# Editing a minibinder against a histidine triad protein

Our target was a histidine triad (HIT) protein from Alphaproteobacteria.

Target sequence: MNFELHPKLNEDTIFIHDFSLSRLLLIKDANFKWFVLVPRVEGLREIIDLNEEERILLFKEICDISEFLKQSYSPYKLNIAAIGNIVEQLHIHIILRYKDDPLYPNPVWGNNLPKKEYTSAEIELIINLIKQRFA

Starting binder: SKEFKSVEDLKEFAKEAIRYLTDLLNEGVEDYKEGVKSGNPDALKKLARVAKSVVVEGQALVALVKESYAKLQ

In silico complex, binder last:
Amino acid sequence: MNFELHPKLNEDTIFIHDFSLSRLLLIKDANFKWFVLVPRVEGLREIIDLNEEERILLFKEICDISEFLKQSYSPYKLNIAAIGNIVEQLHIHIILRYKDDPLYPNPVWGNNLPKKEYTSAEIELIINLIKQRFA
Amino acid sequence: SKEFKSVEDLKEFAKEAIRYLTDLLNEGVEDYKEGVKSGNPDALKKLARVAKSVVVEGQALVALVKESYAKLQ
């Protein structure tokens, strides 16, 4: 079977860019610059389900986008995690954190913070910034 | 990526994007002023971060407009 993005993940995100292996998505919550990287391989639940070459490529892509986001947006910290109990399809969170973000120092999960919508302008600027670097 | 139907659509998007970036910078300046009043030693660093984001995204806007305008010709 071909790779398919999990329906809930597809619903909750905006497409940003496809790297060689992984799809980069933006979570629909403007409270954070919250990216998700999804290796485009069928049937993955865990990083260890990838072969060795794919693991190396995944880690390179994580680092490439993380370095660029750090350079572009100067977060205080990045949170990088493979938390996926509800959506079990393997996806890597890359989240820009600031000391003044709404939840710092708490993780972005396990709260009742209302989601904030991105505007079309915000989304397109993010997409084009990343496209210019990686296309 | 967004595709624009006309130069007029592109102009309206650019105006919206400029307004967004202007608002972002103005919020950063107001946060800076408040940080200075409250004695926050990181106030200037925070403003510099916001200004950098505005510059970076502004450059992306220029590139998007140039590319989109060329496609409309």

The structures here were computed rather than measured, so take every effect on binding as a prediction.

## Step 1

Here's my read on changing the binder's tyrosine 20 to phenylalanine, leucine 21 to arginine and arginine 49 to tyrosine: probably a large loss in predicted affinity. The variant could not be placed reliably. Perhaps it suffered from putting a charge beside the target's Leu125, or from giving up a salt bridge to target Asp100. We kept the parent, meaning the best design so far.

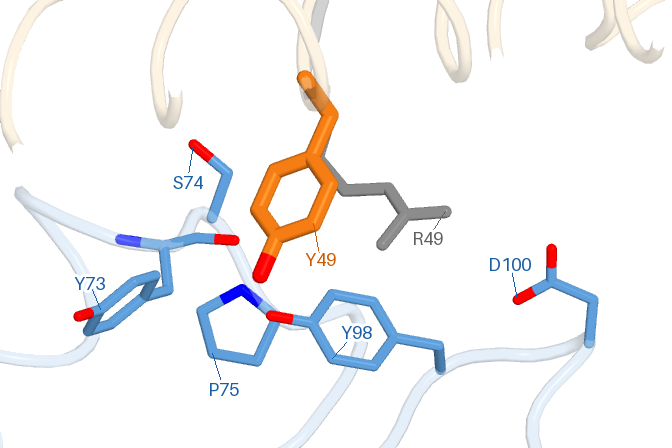
Arginine 49 to tyrosine, overlaid on the parent's pose near target Tyr98 and Asp100, with the old side chain gray, the new one orange and target residues blue. Only one of the repeated predictions is pictured each time, with dashes for its possible hydrogen bonds; only those that persist from model to model count as bonds in the text.

## Step 2

Our model estimated that glutamate 16 to aspartate, lysine 52 to glutamine and alanine 60 to glutamate greatly diminished binding. Binder Ala60 had rested against target Leu129. Glutamate added a hydrogen bond to target Asn128, but I suspect its charge suited the neighboring leucine poorly.

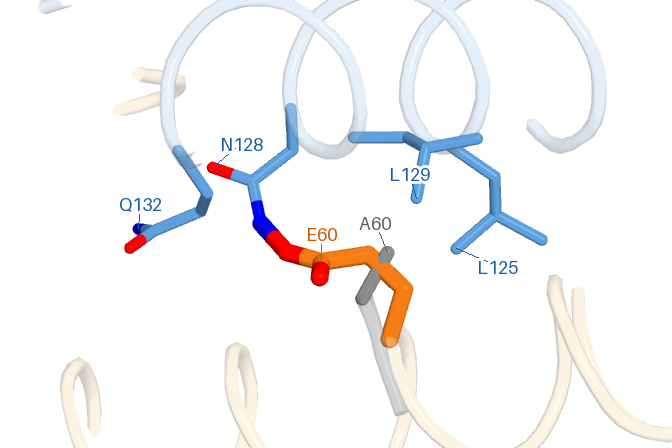
Alanine 60 to glutamate, with target Asn128, Leu129 and Gln132.

## Step 3

When introduced into the parent, lysine 52 to glutamine and valine 56 to histidine severely impaired predicted binding. The new residues added hydrogen bonds to the target's Ser74 and Ser72 backbone, but valine's contact with target Leu129 disappeared. That hydrophobic contact may have been worth more.

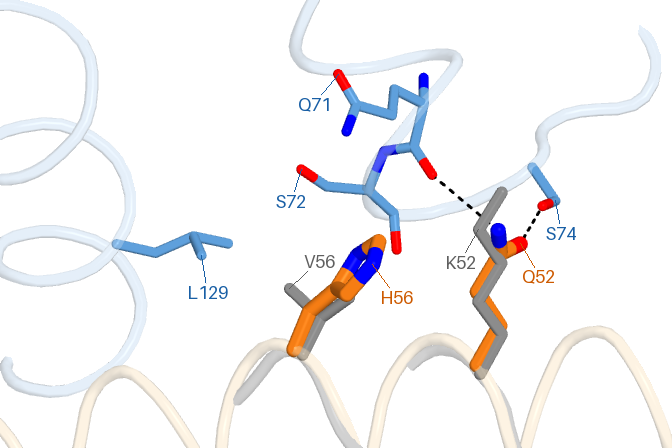
Lysine 52 to glutamine and valine 56 to histidine, with target Ser72, Ser74 and Leu129.

## Step 4

The computed effect of phenylalanine 13 to methionine, arginine 49 to glutamine and leucine 61 to isoleucine was strongly detrimental. The original residues had touched the target from both binder helices. With no trustworthy pose for the variant, I couldn't tell which contacts had suffered.

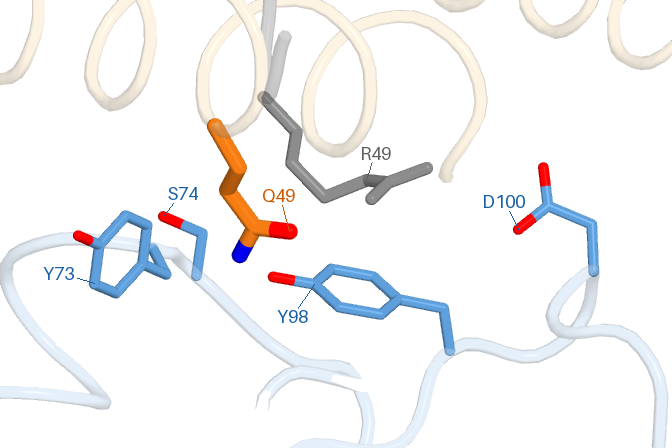
Arginine 49 to glutamine, with target Tyr98 and Asp100.

## Step 5

My read on tyrosine 20 to phenylalanine with arginine 49 to histidine: probably a loss in modeled affinity. Histidine still lay against target Tyr98, but the salt bridges from binder positions 46 and 49 to target Asp100 both vanished, possibly leaving that carboxylate short of partners.

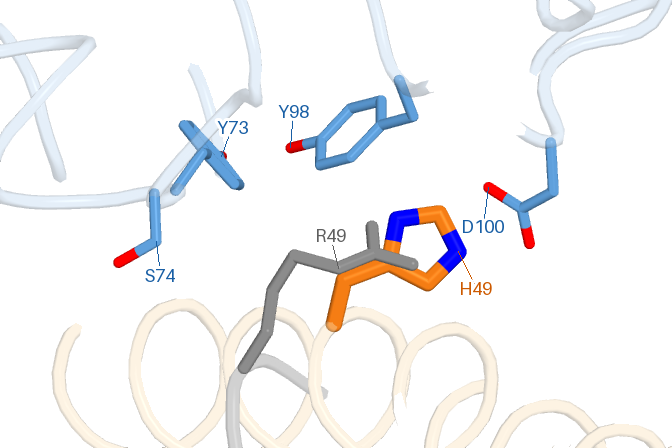
Arginine 49 to histidine, with target Ser74, Tyr98 and Asp100.

## Step 6

We estimated that serine 1 to glutamine, aspartate 23 to asparagine and serine 53 to alanine left binding about the same. The first two positions hardly engaged the target. Alanine met target Tyr73 as serine had, suggesting that the hydroxyl was dispensable. The parent stayed.

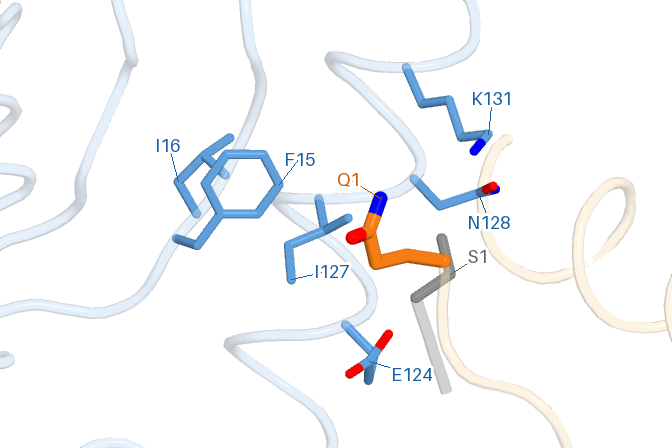
Serine 1 to glutamine, with target Glu124, Ile127 and Lys131.

## Step 7

Introduced alone, leucine 61 to isoleucine sharply impaired predicted binding. Leucine, on the binder's second helix, had leaned on target Leu125, and its isomer yielded no convincing complex. Both are hydrophobic, so my inference was shape: isoleucine branches closer to the backbone and may have fitted this helix poorly.

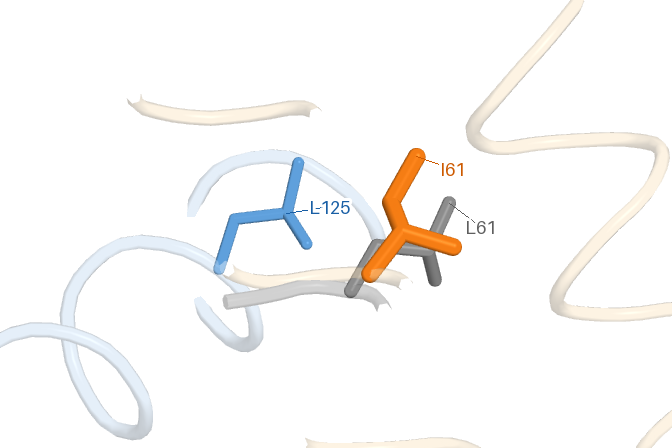
Leucine 61 to isoleucine, beside target Leu125.

## Step 8

The predicted effect of lysine 2 to glutamate and phenylalanine 13 to glutamine was roughly neutral. Binder Glu2 brought a like charge near target Glu124, and position 13 let go of the target. New contacts, including a hydrogen bond from binder Tyr20 to target Glu122, may have compensated. Neither edit was kept.

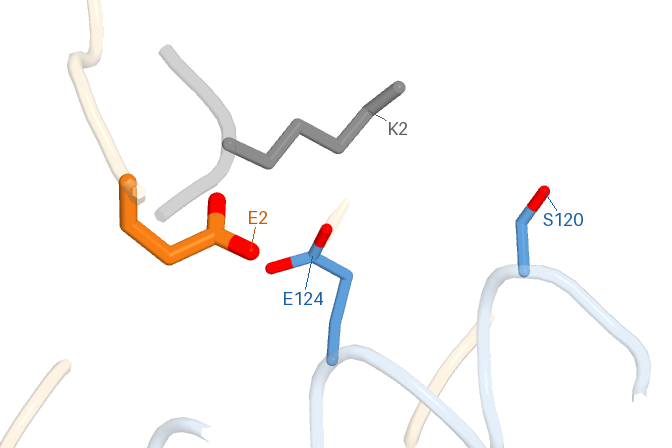
Lysine 2 to glutamate, with target Ser120 and Glu124.

## Step 9

Here's how I read lysine 46 to asparagine with arginine 49 to histidine: probably a gain in predicted affinity. Both salt bridges to target Asp100 went, but both new side chains settled against it, and His49 hydrogen-bonded to it while staying on target Tyr98. That bond was absent in step 5, so histidine's value may have depended on its company. This became the parent.

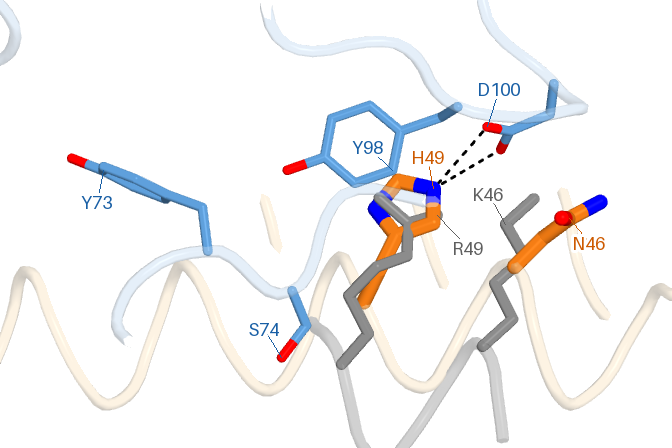
Lysine 46 to asparagine and arginine 49 to histidine, with target Tyr98 and Asp100.

## Step 10

Our model estimated that phenylalanine 13 to tryptophan and asparagine 46 to aspartate diminished binding. Tryptophan retained the contacts with target Ala121 and Glu124, while aspartate put a negative charge beside target Asp100. Repulsion seemed plausible, though the edits were not separated.

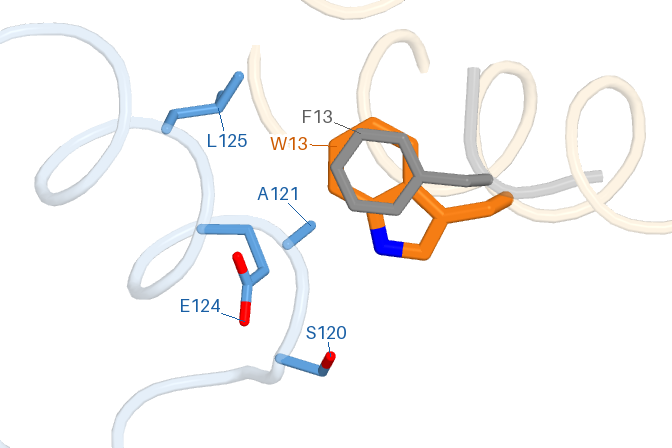
Phenylalanine 13 to tryptophan, with target Ala121, Glu124 and Leu125.

## Step 11

Placed in this parent, leucine 21 to aspartate greatly impaired modeled binding. From the first helix, aspartate only grazed target Leu125, and binder Tyr20 and Glu57 lost their hold on that leucine too. A carboxylate seemed to unsettle the whole hydrophobic patch.

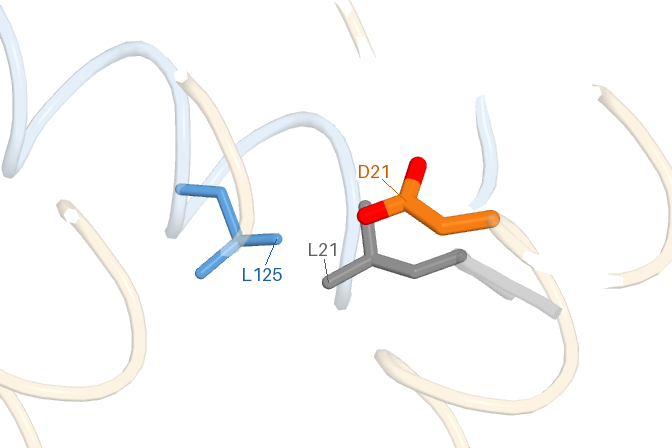
Leucine 21 to aspartate, beside target Leu125.

## Step 12

The computed effect of glutamate 16 to arginine, glutamate 57 to threonine and leucine 64 to glutamate was very unfavorable. Binder Glu57 had made a salt bridge to target Lys33 and a hydrogen bond to target Tyr73. Short, neutral threonine could hardly replace both, but no dependable pose emerged to check that.

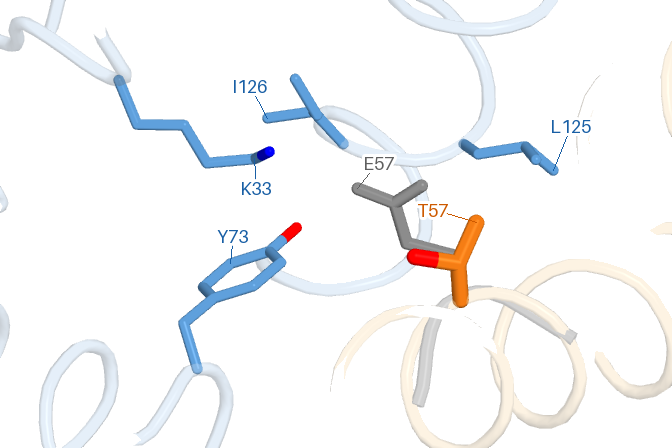
Glutamate 57 to threonine, overlaid on the parent's pose near target Lys33 and Tyr73.

## Step 13

My read on serine 53 to threonine: probably a gain in computed affinity. Both residues sat against target Tyr73, so the contacts alone didn't explain it. Threonine's extra methyl group may have fitted the ring more snugly. We carried this edit forward.

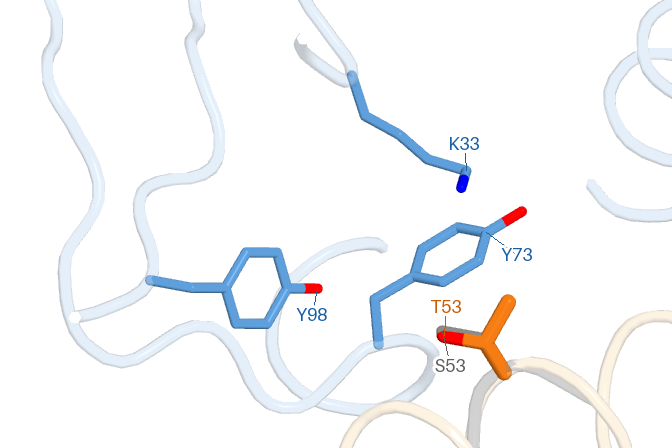
Serine 53 to threonine, with target Lys33, Tyr73 and Tyr98.

## Step 14

We estimated that lysine 2 to tyrosine and glutamate 67 to phenylalanine weakened binding substantially. A backbone hydrogen bond to target Glu124 and a salt bridge to target Lys131 were lost. Step 8 had tolerated both losses, so the aromatic replacements themselves may have been the trouble.

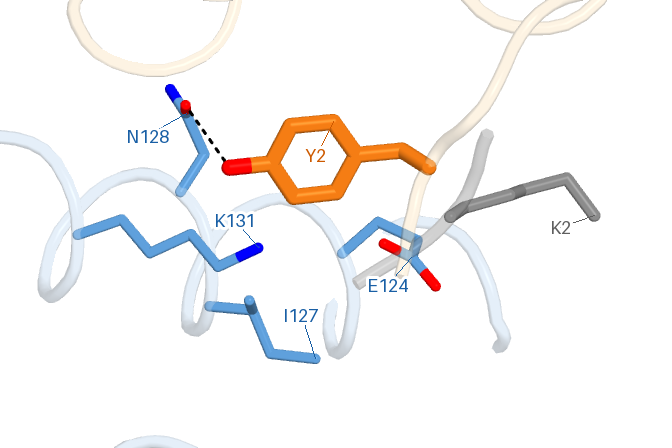
Lysine 2 to tyrosine, with target Glu124 and Asn128.

## Step 15

Introduced together, asparagine 46 to phenylalanine and histidine 49 to arginine impaired predicted binding. Arginine restored a salt bridge to target Asp100, yet that wasn't enough. Phenylalanine pressed a nonpolar ring against the same aspartate, which perhaps preferred the compact polar pair.

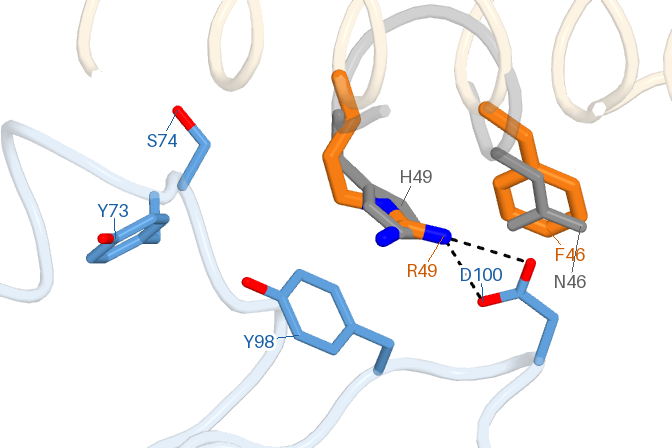
Asparagine 46 to phenylalanine and histidine 49 to arginine, with target Tyr98 and Asp100.

## Step 16

The modeled effect of phenylalanine 13 to tyrosine and alanine 60 to leucine was severely detrimental. The binder's placement became uncertain. Leucine might have crowded target Leu129 where alanine had fitted, although I couldn't rule out tyrosine's added hydroxyl.

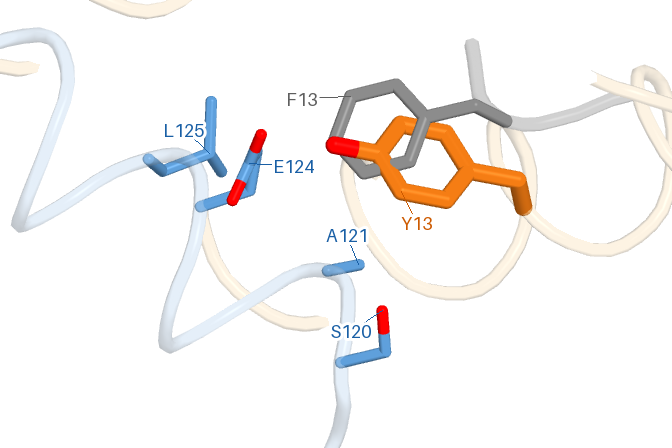
Phenylalanine 13 to tyrosine, with target Ala121, Glu124 and Leu125.

## Step 17

Here's my read on glutamate 57 to phenylalanine, alanine 60 to valine and leucine 64 to phenylalanine: probably a steep loss in predicted affinity. No reliable complex emerged. Removing the partner of target Lys33 and adding bulk near target Asn128 and Leu129 were both possible causes.

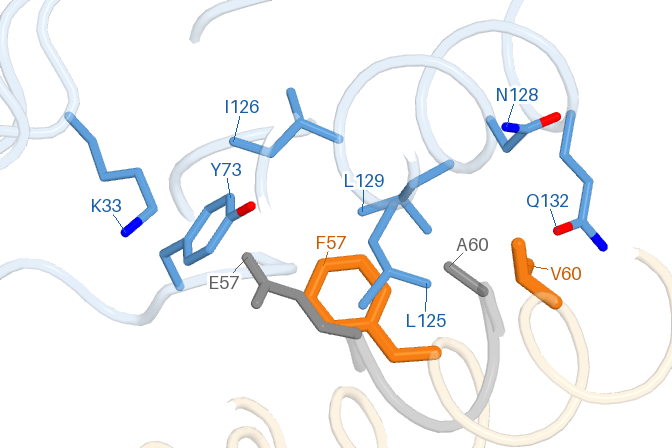
Glutamate 57 to phenylalanine and alanine 60 to valine, with target Lys33, Tyr73 and Leu129.

## Step 18

Our model estimated that lysine 2 to tyrosine, tyrosine 20 to arginine and valine 56 to tyrosine greatly diminished binding. Binder Tyr20 had covered target Leu125, while binder Val56 had nestled among target Ser72, Tyr73 and Leu129. Charge or bulk may have disrupted those fits, but the pose was too uncertain to say.

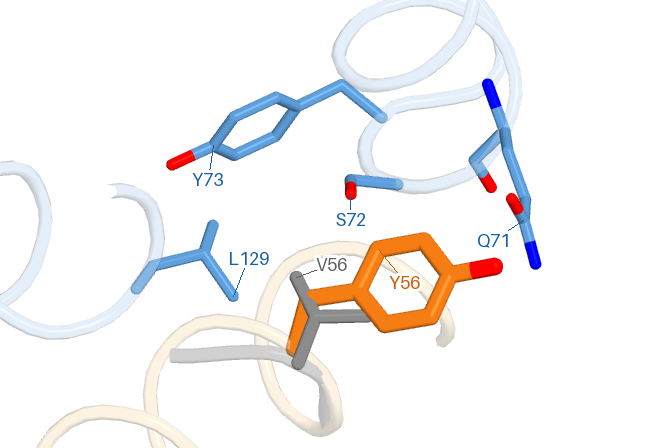
Valine 56 to tyrosine, overlaid on the parent's pose near target Ser72, Tyr73 and Leu129.

## Step 19

When introduced into the parent, lysine 45 to alanine, valine 56 to threonine and alanine 63 to glutamate improved predicted binding. Threonine, shaped much like valine, hydrogen-bonded to the target's Ser72 backbone and, unlike histidine in step 3, stayed on target Leu129. That may have helped, though it wasn't tested alone. Binder Ala45 made no lasting contact, and position 63 still touched target Gln132. All three edits were kept.

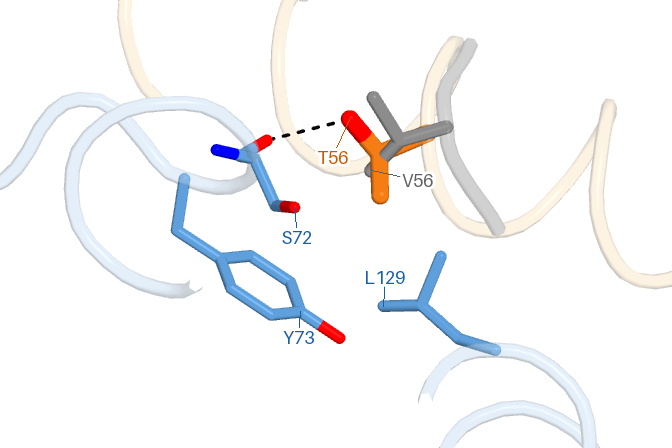
Valine 56 to threonine, with target Ser72, Tyr73 and Leu129.

## What this target wanted

Step 19 gave the best design, which also carried the edits from steps 9 and 13. It was predicted to bind far better than the start, with a confidently modeled interface.

Final binder: SKEFKSVEDLKEFAKEAIRYLTDLLNEGVEDYKEGVKSGNPDALANLAHVAKTVVTEGQALVELVKESYAKLQ

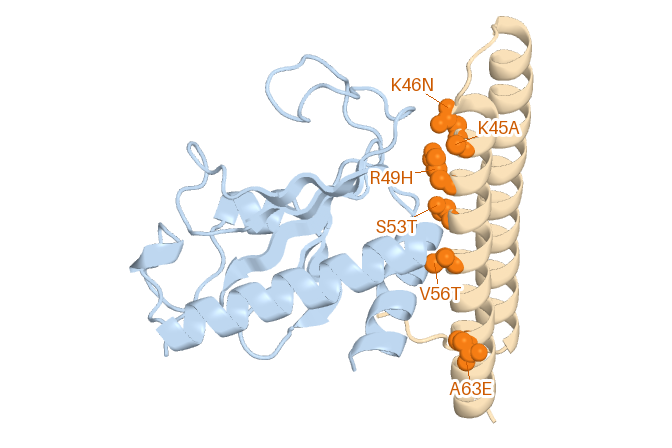
The final complex, with the target pale blue, the binder pale orange and side chains that differ from the start as orange spheres.

So what should you take away? The predictions favored hydrophobic cover for the target's Leu125, supplied by binder Phe13, Tyr20 and Leu61, although position 13 tolerated glutamine in one combination. Against target Tyr73 and Leu129, they favored small binder residues: Thr53, Thr56 and Ala60. For polar partners, they favored binder Asn46 and His49 together at target Asp100, and keeping binder Glu57 between target Lys33 and Tyr73.

The clearest things to avoid, each tested alone, were aspartate at binder position 21 and isoleucine at 61. With less certainty, because the edits came in groups, the predictions also argued against an acid or aromatic ring at 46, rings at 56 and anything larger than alanine at 60. Overall, they favored compact side chains that added hydrogen bonds while preserving the close fit.